# Mutating an antibody Fv against sporulation protein YabP

The starting design was an antibody Fv set against sporulation protein YabP from Eubacteriales, with its heavy-chain loops making most of the contact.

Target sequence: MEEKIKQRRSHRLNMEDRKRLEMTGISDVISFDLNKILLETDYGVITVKGDNLHVNRLSVEKGELDIDGSIQSLEYSEVSSFGKKGESFFSRLMR

Starting design: VH: QVQLQQPGAELVKPGASVKLSCKASGYTFTLYFMHWVKQRPGHGLEWIGEILPLILQINYNEKIQKKATLTADKSSSTAFMQLSSLTSEDSAVYYCARQTSETPMGVWGAGTTVTVSS VL: DILLTQSPAILSVSPGERVSFSCRASQSIGNKLHWYQQRTNGSPRLLIKYATTLMSGIPSRFSGSGSGTDFTLSINSVESEDIANYYCQQKSGRPATFGSGTKLEIK

Predicted complex (target, then binder):
């Protein structure tokens, strides 16, 4: 069975004052809490660490996520055990 | 058609609690913020707080005395605000309003008039 | 908290006149200022989002301008159905805040 090649979704970040982070190209939210957010993109998994991290704006359809709080770090990693196997976090939460 | 349905009136005694409901229809309830706004005669509009049901994120207006507890029921697409320890200062119209990713509080309920009287 | 100051408290005009509502923020909020109309016994109705963007279904006689700290809502030819209270609102930060409102009256 041939693997289907997926067209990559554009991914952008804009950070203001380390207090606001606006993101596009978010395909899934792996986890979200006050100190750590893991997000899936076509370019890898982003780990955002900080304090008092909150959603300010969310568009699941457009893959857009704005957060605020105190942002300490952003790190990209390759997809491993977080691959697109099974139902997405957003789909499970909407059920 | 997006709608937010609120009961019209609640009459309650001082010191009691009341749980106000806001039933959403016409959109995916869990994906959007629900806001609650208080309006006393002569005091304008006061933001109470917001809830994002998808991740159960709740933010309250910390400048005002905490009276409200926000919850949401995904199965009935209903947001709730419980007001506790009621006094005459809590007599007001309470609105729910939905925010989307593109639009601030753009869809409003008709409001629930809460009257606190002895 | 971001304070929104609306002036004047009351505007009295004749039908067909141009009217302007002022809203001033205590600190810069970019374009994150929204305008609401509330008629007697009605719910707030969003007129203008993000300072200048007219909502669908709102008559074109309404417009918004401004950025940063100074914002204006305008009606270029007032009609009797425009009698209402008008509020500005921001959510650049939490808590969201509303201005105290401006009442529009017909002479």
């Amino acid at each position: 069975m041939e693997e289907k090649i997926k067209q990559r979704r554009s991914h952008r970040l804009n950070m203001e004052d380390r207090k606001r982070l606006e993101m596009t190209g978010i395909s899934d939210v792996i986890s979200f809490d006050l100190n750590k957010i893991l997000l899936e993109t076509d370019y890898g998994v982003i780990t955002v660490k900080g304090d008092n991290l909150h959603v300010n704006r969310l568009s699941v359809e457009k893959g857009e996520l704005d957060i605020d709080g105190s942002i300490q770090s952003l790190e990209y990693s390759e997809v491993s055990s977080f691959g697109k196997k099974g139902e997405s976090f957003f789909s499970r939460l909407m059920r | 058609q997006v709608q937010l349905q609120q009961p019209g009136a609640e009459l309650v005694k001082p010191g009691a609690s009341v749980k106000l409901s806001c039933k959403a229809s016409g959109y995916t309830f869990t994906l959007y913020f629900m806001h609650w706004v208080k309006q006393r005669p002569g005091h304008g509009l006061e933001w109470i707080g917001e809830i994002l049901p998808l991740i159960l994120q709740i933010n309250y207006n910390e400048k005002i005395q905490k009276k409200a507890t926000l919850t949401a029921d995904k199965s009935s697409s209903t947001a709730f605000m419980q007001l506790s320890s009621l006094t005459s200062e809590d007599s007001a119209v309470y609105y729910c309003a939905r925010q989307t990713s593109e639009t601030p509080m753009g869809v409003w309920g008709a409001g629930t008039t809460v009257t606190v009287s002895s | 908290d971001i304070l929104l100051t609306q002036s004047p408290a009351i505007l009295s005009v004749s039908p067909g006149e141009r009217v302007s509502f002022s809203c001033r923020a205590s600190q810069s909020i970019g374009n994150k200022l929204h305008w609401y109309q509330q008629r007697t016994n009605g719910s707030p109705r969003l007129l203008i989002k993000y300072a200048t963007t007219l909502m669908s279904g709102i008559p074109s006689r309404f417009s918004g301008s401004g950025s940063g700290t100074d914002f204006t809502l305008s009606i270029n030819s007032v009609e009797s159905e425009d009698i209402a209270n008008y509020y500005c609102q921001q959510k650049s930060g939490r808590p969201a805040t509303f201005g105290s409102g401006t009442k529009l009256e017909i002479k």

Both the structures and the binding outcomes described here were computed, not measured. Numbering is sequential along each chain rather than by an antibody scheme.

Heavy Phe33, Leu52, Ile55 and Gln57 gathered around target Val55, a strand residue, while heavy Leu54 lay against helical Phe90 and Leu93 of the target. Heavy Gln57 and Gln99 hydrogen-bonded to the backbone of target Val55 and Asn56, respectively. Salt bridges joined heavy Glu102 to target Lys62 and light Arg94 to target Asp68.

## Heavy Gln99Trp/Ser101Asn

In CDR-H3, Gln99 bonded to the backbone of target Asn56, and Ser101 rested against target Arg57 and Ser59. From what the model said, this pair likely diminished binding severely, so it was dropped. No reliable complex emerged. A bulky indole probably could not reproduce the glutamine's hydrogen bond, though either mutation could have been responsible.

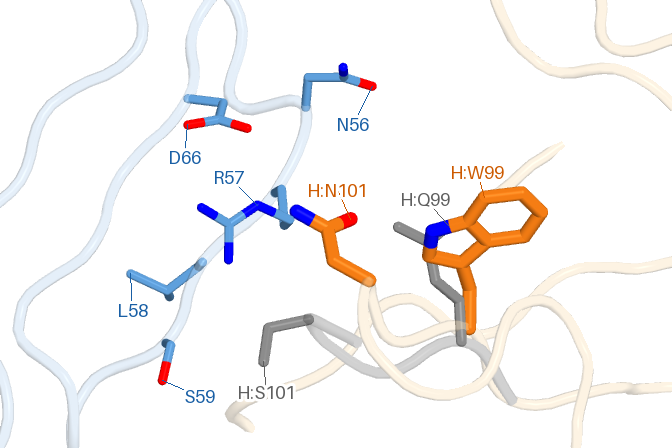
Heavy Gln99Trp/Ser101Asn laid onto the earlier pose near target Asn56, Arg57 and Ser59, with old side chains gray, new ones orange and target residues blue. These views use one predicted model apiece and draw its polar contacts as dashes; some don't hold up in repeat predictions, and the text doesn't count them.

## Heavy Leu54Lys/Gln57Asn

In CDR-H2, Leu54 touched target Phe90 and Leu93, while Gln57 met target His54 and bonded to the Val55 backbone. In this mutant, the predicted interaction was greatly weakened, and the starting design stayed. The Fv could not be placed with confidence. Lysine brought charge to a greasy patch, and asparagine may have been too short to reach the backbone.

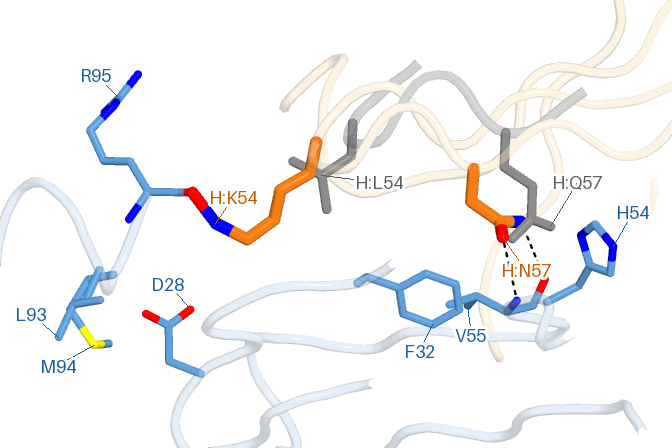
Heavy Leu54Lys/Gln57Asn with target Phe32, His54, Val55 and Leu93.

## Heavy Asn59Thr

Asn59, in CDR-H2, only grazed target His54. Predicted affinity after Asn59Thr stood above that of the starting design, making this the running best. Threonine's contact was just as faint. Elsewhere, the light Ser92 backbone gained a hydrogen bond to target Arg20, and heavy Lys74 lost one to the target Leu93 backbone. That exchange did not clearly explain the gain.

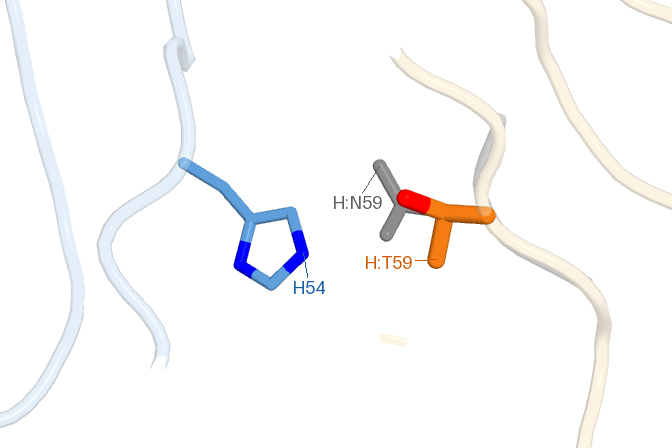
Heavy Asn59Thr beside target His54.

## Heavy Leu52Glu with light Ser92Phe

Heavy Leu52 leaned on target Val55, and light Ser92, in CDR-L3, made the backbone bond to target Arg20. According to the model, the pair likely cut binding sharply, and it was discarded. There was no trustworthy pose to inspect. Burying a carboxylate against valine seemed the likelier cost, although the phenylalanine may also have crowded its surroundings.

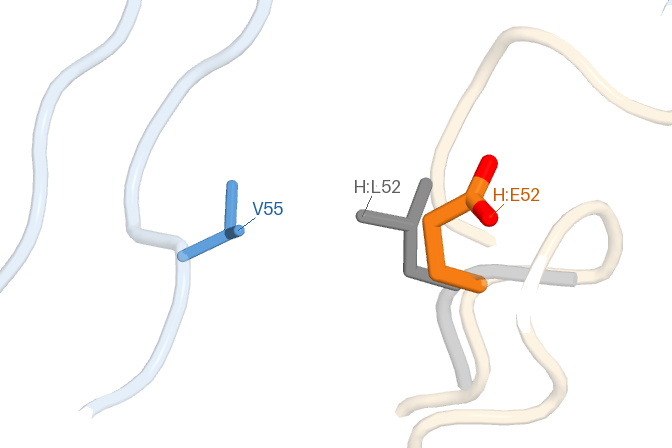
Heavy Leu52Glu laid onto the earlier pose beside target Val55.

## Heavy Gln57Glu/Ser101Phe

Gln57 held target His54 and Val55, and Ser101 sat against target Arg57 and Ser59. The modelled interaction was drastically weakened, leaving the running best unchanged. No convincing binding mode was found. Glutamate has glutamine's shape but cannot normally donate a hydrogen bond, and phenylalanine may have been too large for the serine's place.

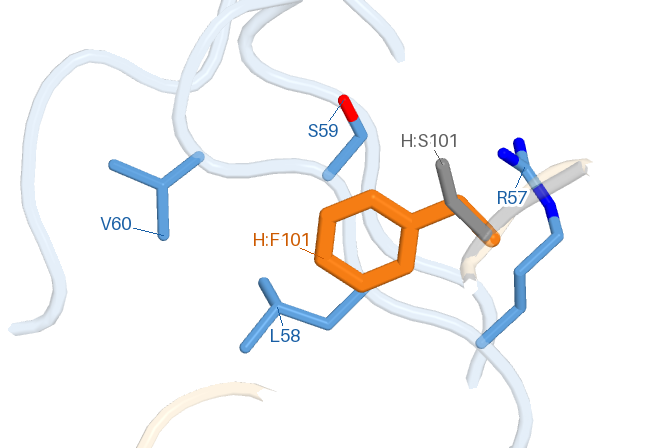
Heavy Ser101Phe laid onto the earlier pose near target Arg57, Leu58, Ser59 and Val60.

## Heavy Ile55Gln/Gln57Trp

Ile55 contacted target Phe32 and Val55, next to the backbone bond from Gln57. Expected affinity fell far below that of the running best, and neither mutation was kept. The pose was too uncertain to read. Putting an amide on the hydrophobic surface and a large ring at the hydrogen-bonding position plausibly mismatched both.

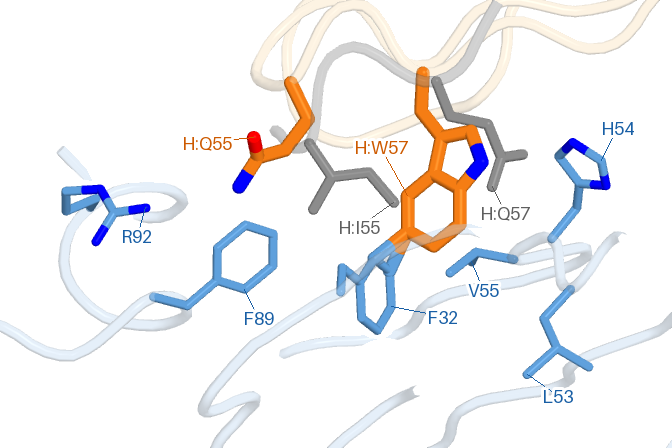
Heavy Ile55Gln/Gln57Trp with target Phe32, His54, Val55 and Phe89.

## Heavy Leu31Glu/Leu54Val

Leu31, in CDR-H1, touched target Val60 and Met94, and Leu54 touched target Phe90 and Leu93. The model indicated that the pair likely enhanced binding, and it became the running best. Glu31 kept only Val60, Val54 kept both helix contacts, and light Ser92 lost its bond to target Arg20. The smaller valine may have seated better, but the contacts showed no clear cause, and neither mutation could be credited alone.

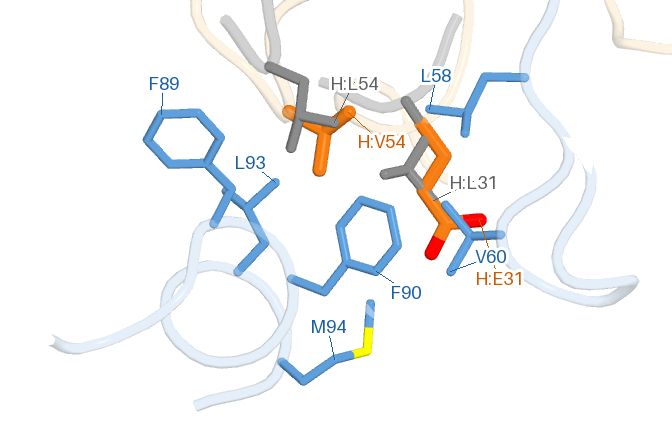
Heavy Leu31Glu/Leu54Val with target Val60, Phe90, Leu93 and Met94.

## Heavy Glu31Phe/Phe33Thr

Glu31 lay against target Val60, and nearby Phe33 covered target Val55 and Asn56. The predicted interaction was weakened, so the pair was rejected. Phe31 still reached Val60, but Thr33 made no lasting contact, and heavy Leu52 lost a contact with target Leu58. New hydrogen bonds from heavy Thr59 and light Arg94 to target His54 apparently did not compensate. Removing the ring over the strand was the most plausible cost.

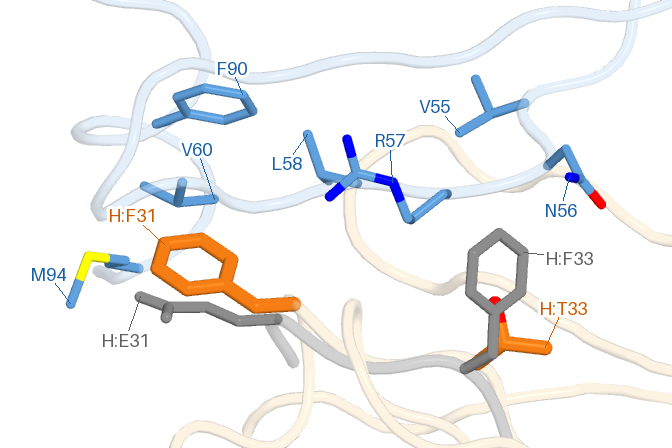
Heavy Glu31Phe/Phe33Thr with target Val55, Asn56, Leu58 and Val60.

## Heavy Thr30Glu

Thr30, in CDR-H1, just brushed target Leu93. Computed affinity after Thr30Glu stood about level with that of the running best, which was retained. Glutamate made fuller contact with Leu93, but a charged side chain probably had little to gain from a leucine.

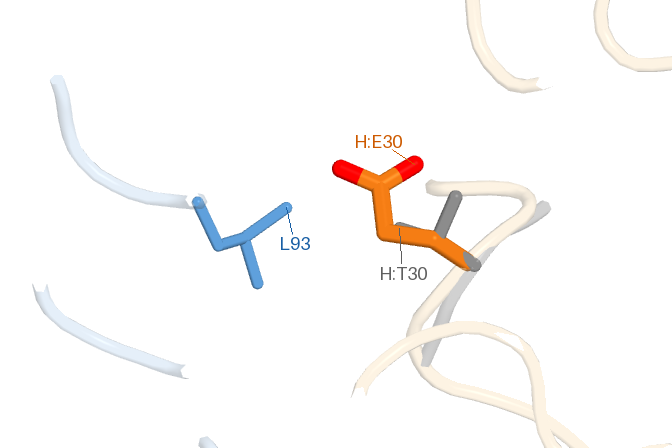
Heavy Thr30Glu beside target Leu93.

## Heavy Ile55Thr/Thr59Tyr

By now Ile55 nestled among target Val29, Phe32, Val55 and Phe89, while Thr59 skimmed target His54. From what the model said, these mutations likely reduced binding greatly, and they were set aside. No dependable complex formed. The smaller, more polar threonine probably served the hydrophobic cluster poorly, though the tyrosine's bulk could have contributed.

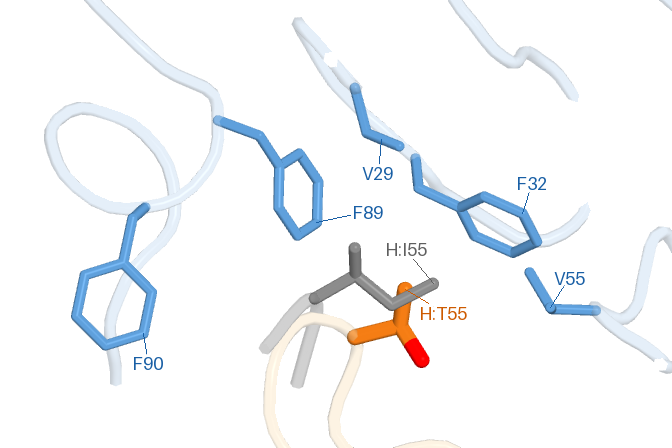
Heavy Ile55Thr among target Val29, Phe32, Val55 and Phe89.

## Heavy Glu31Tyr

Glu31 had its contact with target Val60. In the Glu31Tyr mutant, the predicted interaction was essentially preserved, and glutamate stayed. Tyrosine touched target Val60 and Met94, and heavy Tyr32 gained a hydrogen bond to target Glu61. That these additions brought no clear benefit suggested a tolerant edge of the interface.

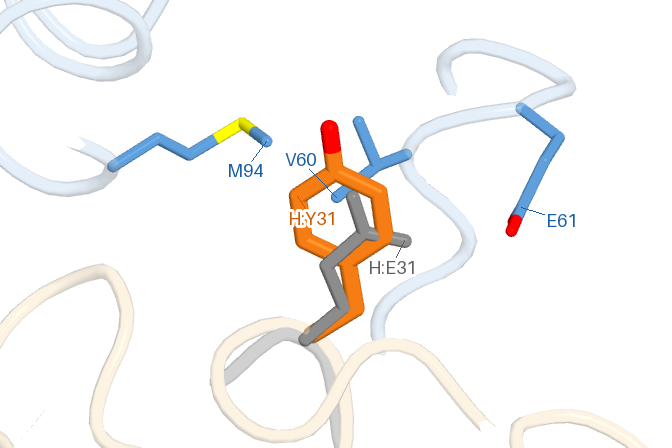
Heavy Glu31Tyr with target Val60, Glu61 and Met94.

## Heavy Tyr32Asp with light Ala96Pro

Neither heavy Tyr32, in CDR-H1, nor light Ala96, in CDR-L3, touched the target consistently. Predicted affinity after these mutations stood above that of the running best, and both were carried forward. The new residues made no consistent contact either, but heavy Leu56 now met target Phe89. The effect was presumably indirect, perhaps through loop shape or proline's rigidity, and could not be assigned to either mutation.

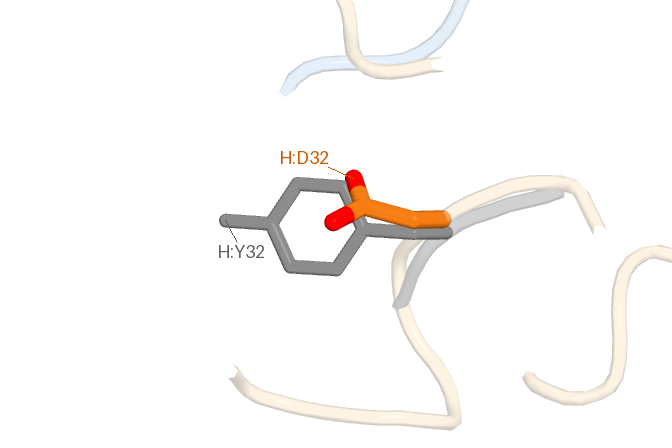
Heavy Tyr32Asp, with no target residue close enough to be drawn.

## Heavy Val54Asp

Val54 sat against target Phe90 and Leu93. By the model's account, Val54Asp likely diminished binding, so valine remained. Aspartate only skirted target Leu58, Val60, Phe89 and Leu93, and heavy Leu56 lost target Phe89. A salt bridge appeared between light Lys32 and target Glu22, but it apparently could not offset a charge in such nonpolar surroundings.

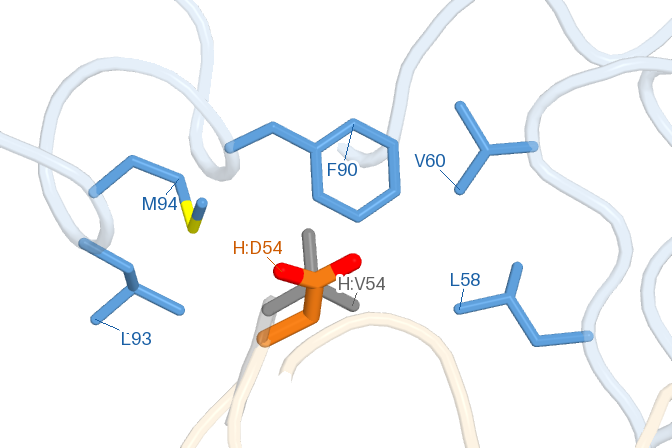
Heavy Val54Asp with target Leu58, Val60, Phe90 and Leu93.

## Heavy Val54Tyr/Ile55Leu

Val54 contacted target Phe90 and Leu93, and Ile55 filled the cluster of target Val29, Phe32, Val55 and Phe89. The modelled interaction was roughly preserved, and the running best held. Tyr54 lay instead against target Leu58 and Val60, Leu55 kept target Val29 and Val55, and heavy Leu56 lost target Phe89. One set of hydrophobic contacts seemed to have stood in for another.

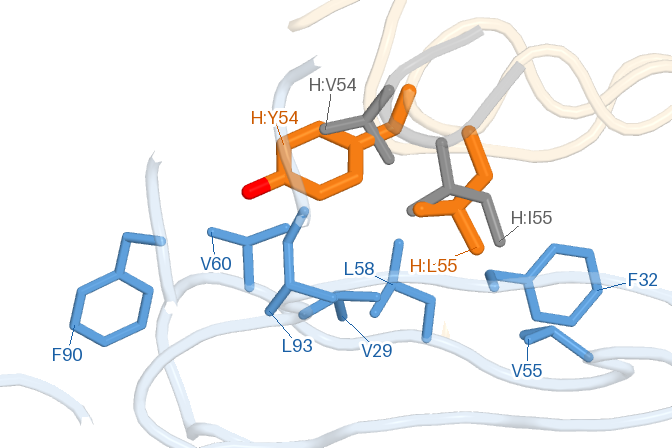
Heavy Val54Tyr/Ile55Leu with target Val29, Phe32, Val55, Leu58, Val60, Phe90 and Leu93.

## Light Ser92Ala

Ser92 was by then only marginally in touch with target Arg20. Expected affinity after Ser92Ala stood about level with that of the running best, and the mutation was not adopted. Alanine made no persistent contact, so the hydroxyl had probably contributed little.

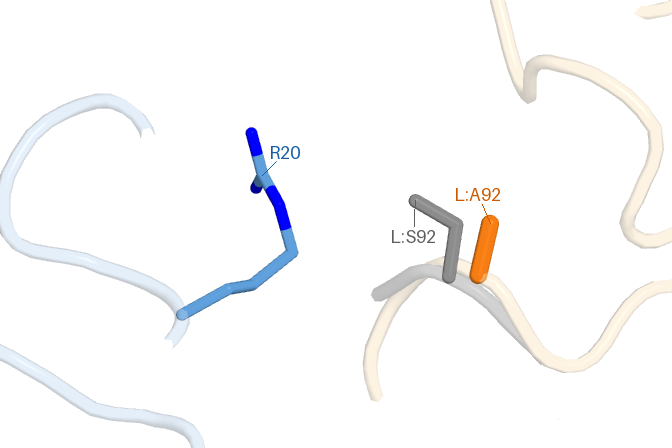
Light Ser92Ala near target Arg20.

## Heavy Glu31Asp

Glu31 still rested against target Val60. From what the model said, Glu31Asp likely had little effect on binding, and glutamate was kept. Aspartate reached Val60 too, suggesting that side-chain length mattered little here.

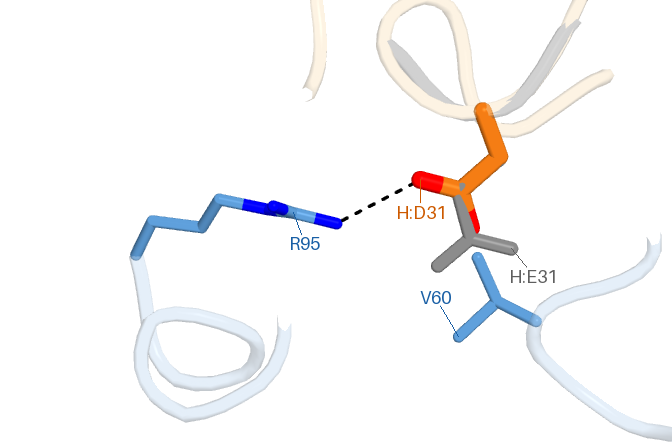
Heavy Glu31Asp with target Val60 and Arg95.

## The final design

The overall best carried heavy Leu31Glu/Tyr32Asp/Leu54Val/Asn59Thr and light Ala96Pro. It was predicted to bind far better than the starting design, with a confidently modelled interface.

Final design: VH: QVQLQQPGAELVKPGASVKLSCKASGYTFTEDFMHWVKQRPGHGLEWIGEILPVILQITYNEKIQKKATLTADKSSSTAFMQLSSLTSEDSAVYYCARQTSETPMGVWGAGTTVTVSS VL: DILLTQSPAILSVSPGERVSFSCRASQSIGNKLHWYQQRTNGSPRLLIKYATTLMSGIPSRFSGSGSGTDFTLSINSVESEDIANYYCQQKSGRPPTFGSGTKLEIK

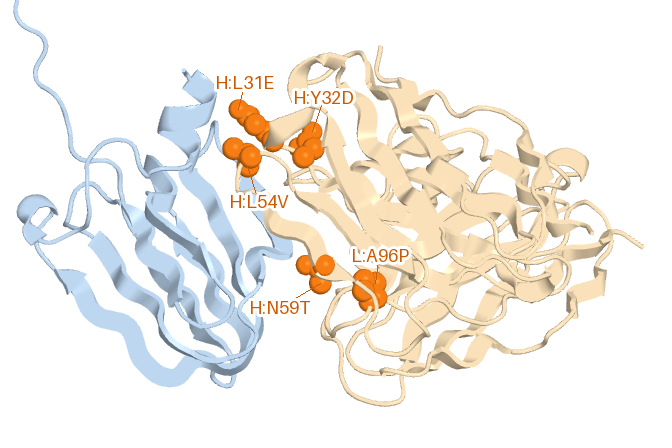
The whole final complex, with the target pale blue, the binder pale orange and the side chains that differ from the start as orange spheres.

## What YabP wants from a binder

The predictions favored hydrophobic cover over target Val55 and its neighbors Val29, Phe32, Leu58, Phe89, Phe90 and Leu93. In the final design this came from aromatic heavy Phe33 and aliphatic heavy Leu52, Val54, Ile55 and Leu56. Tyrosine at heavy 54 together with leucine at 55 was also accepted.

They also favored keeping heavy Gln57 and Gln99 for hydrogen bonds to the target strand's backbone, and small Ser101 beside them, although these positions were only ever changed in pairs. The salt bridges from heavy Glu102 to target Lys62 and from light Arg94 to target Asp68 were present at the start and the end but were never tested. Heavy 30 and 31 and light 92 tolerated substitution, and extra contacts at heavy 30 and 31 brought no clear predicted gain.

The clearest thing to avoid was charge on the hydrophobic patch, as heavy Val54Asp showed on its own. With less certainty, the predictions also disfavored polar residues at heavy 52 and 55, loss of the ring at heavy 33, and larger side chains at heavy 99 and 101.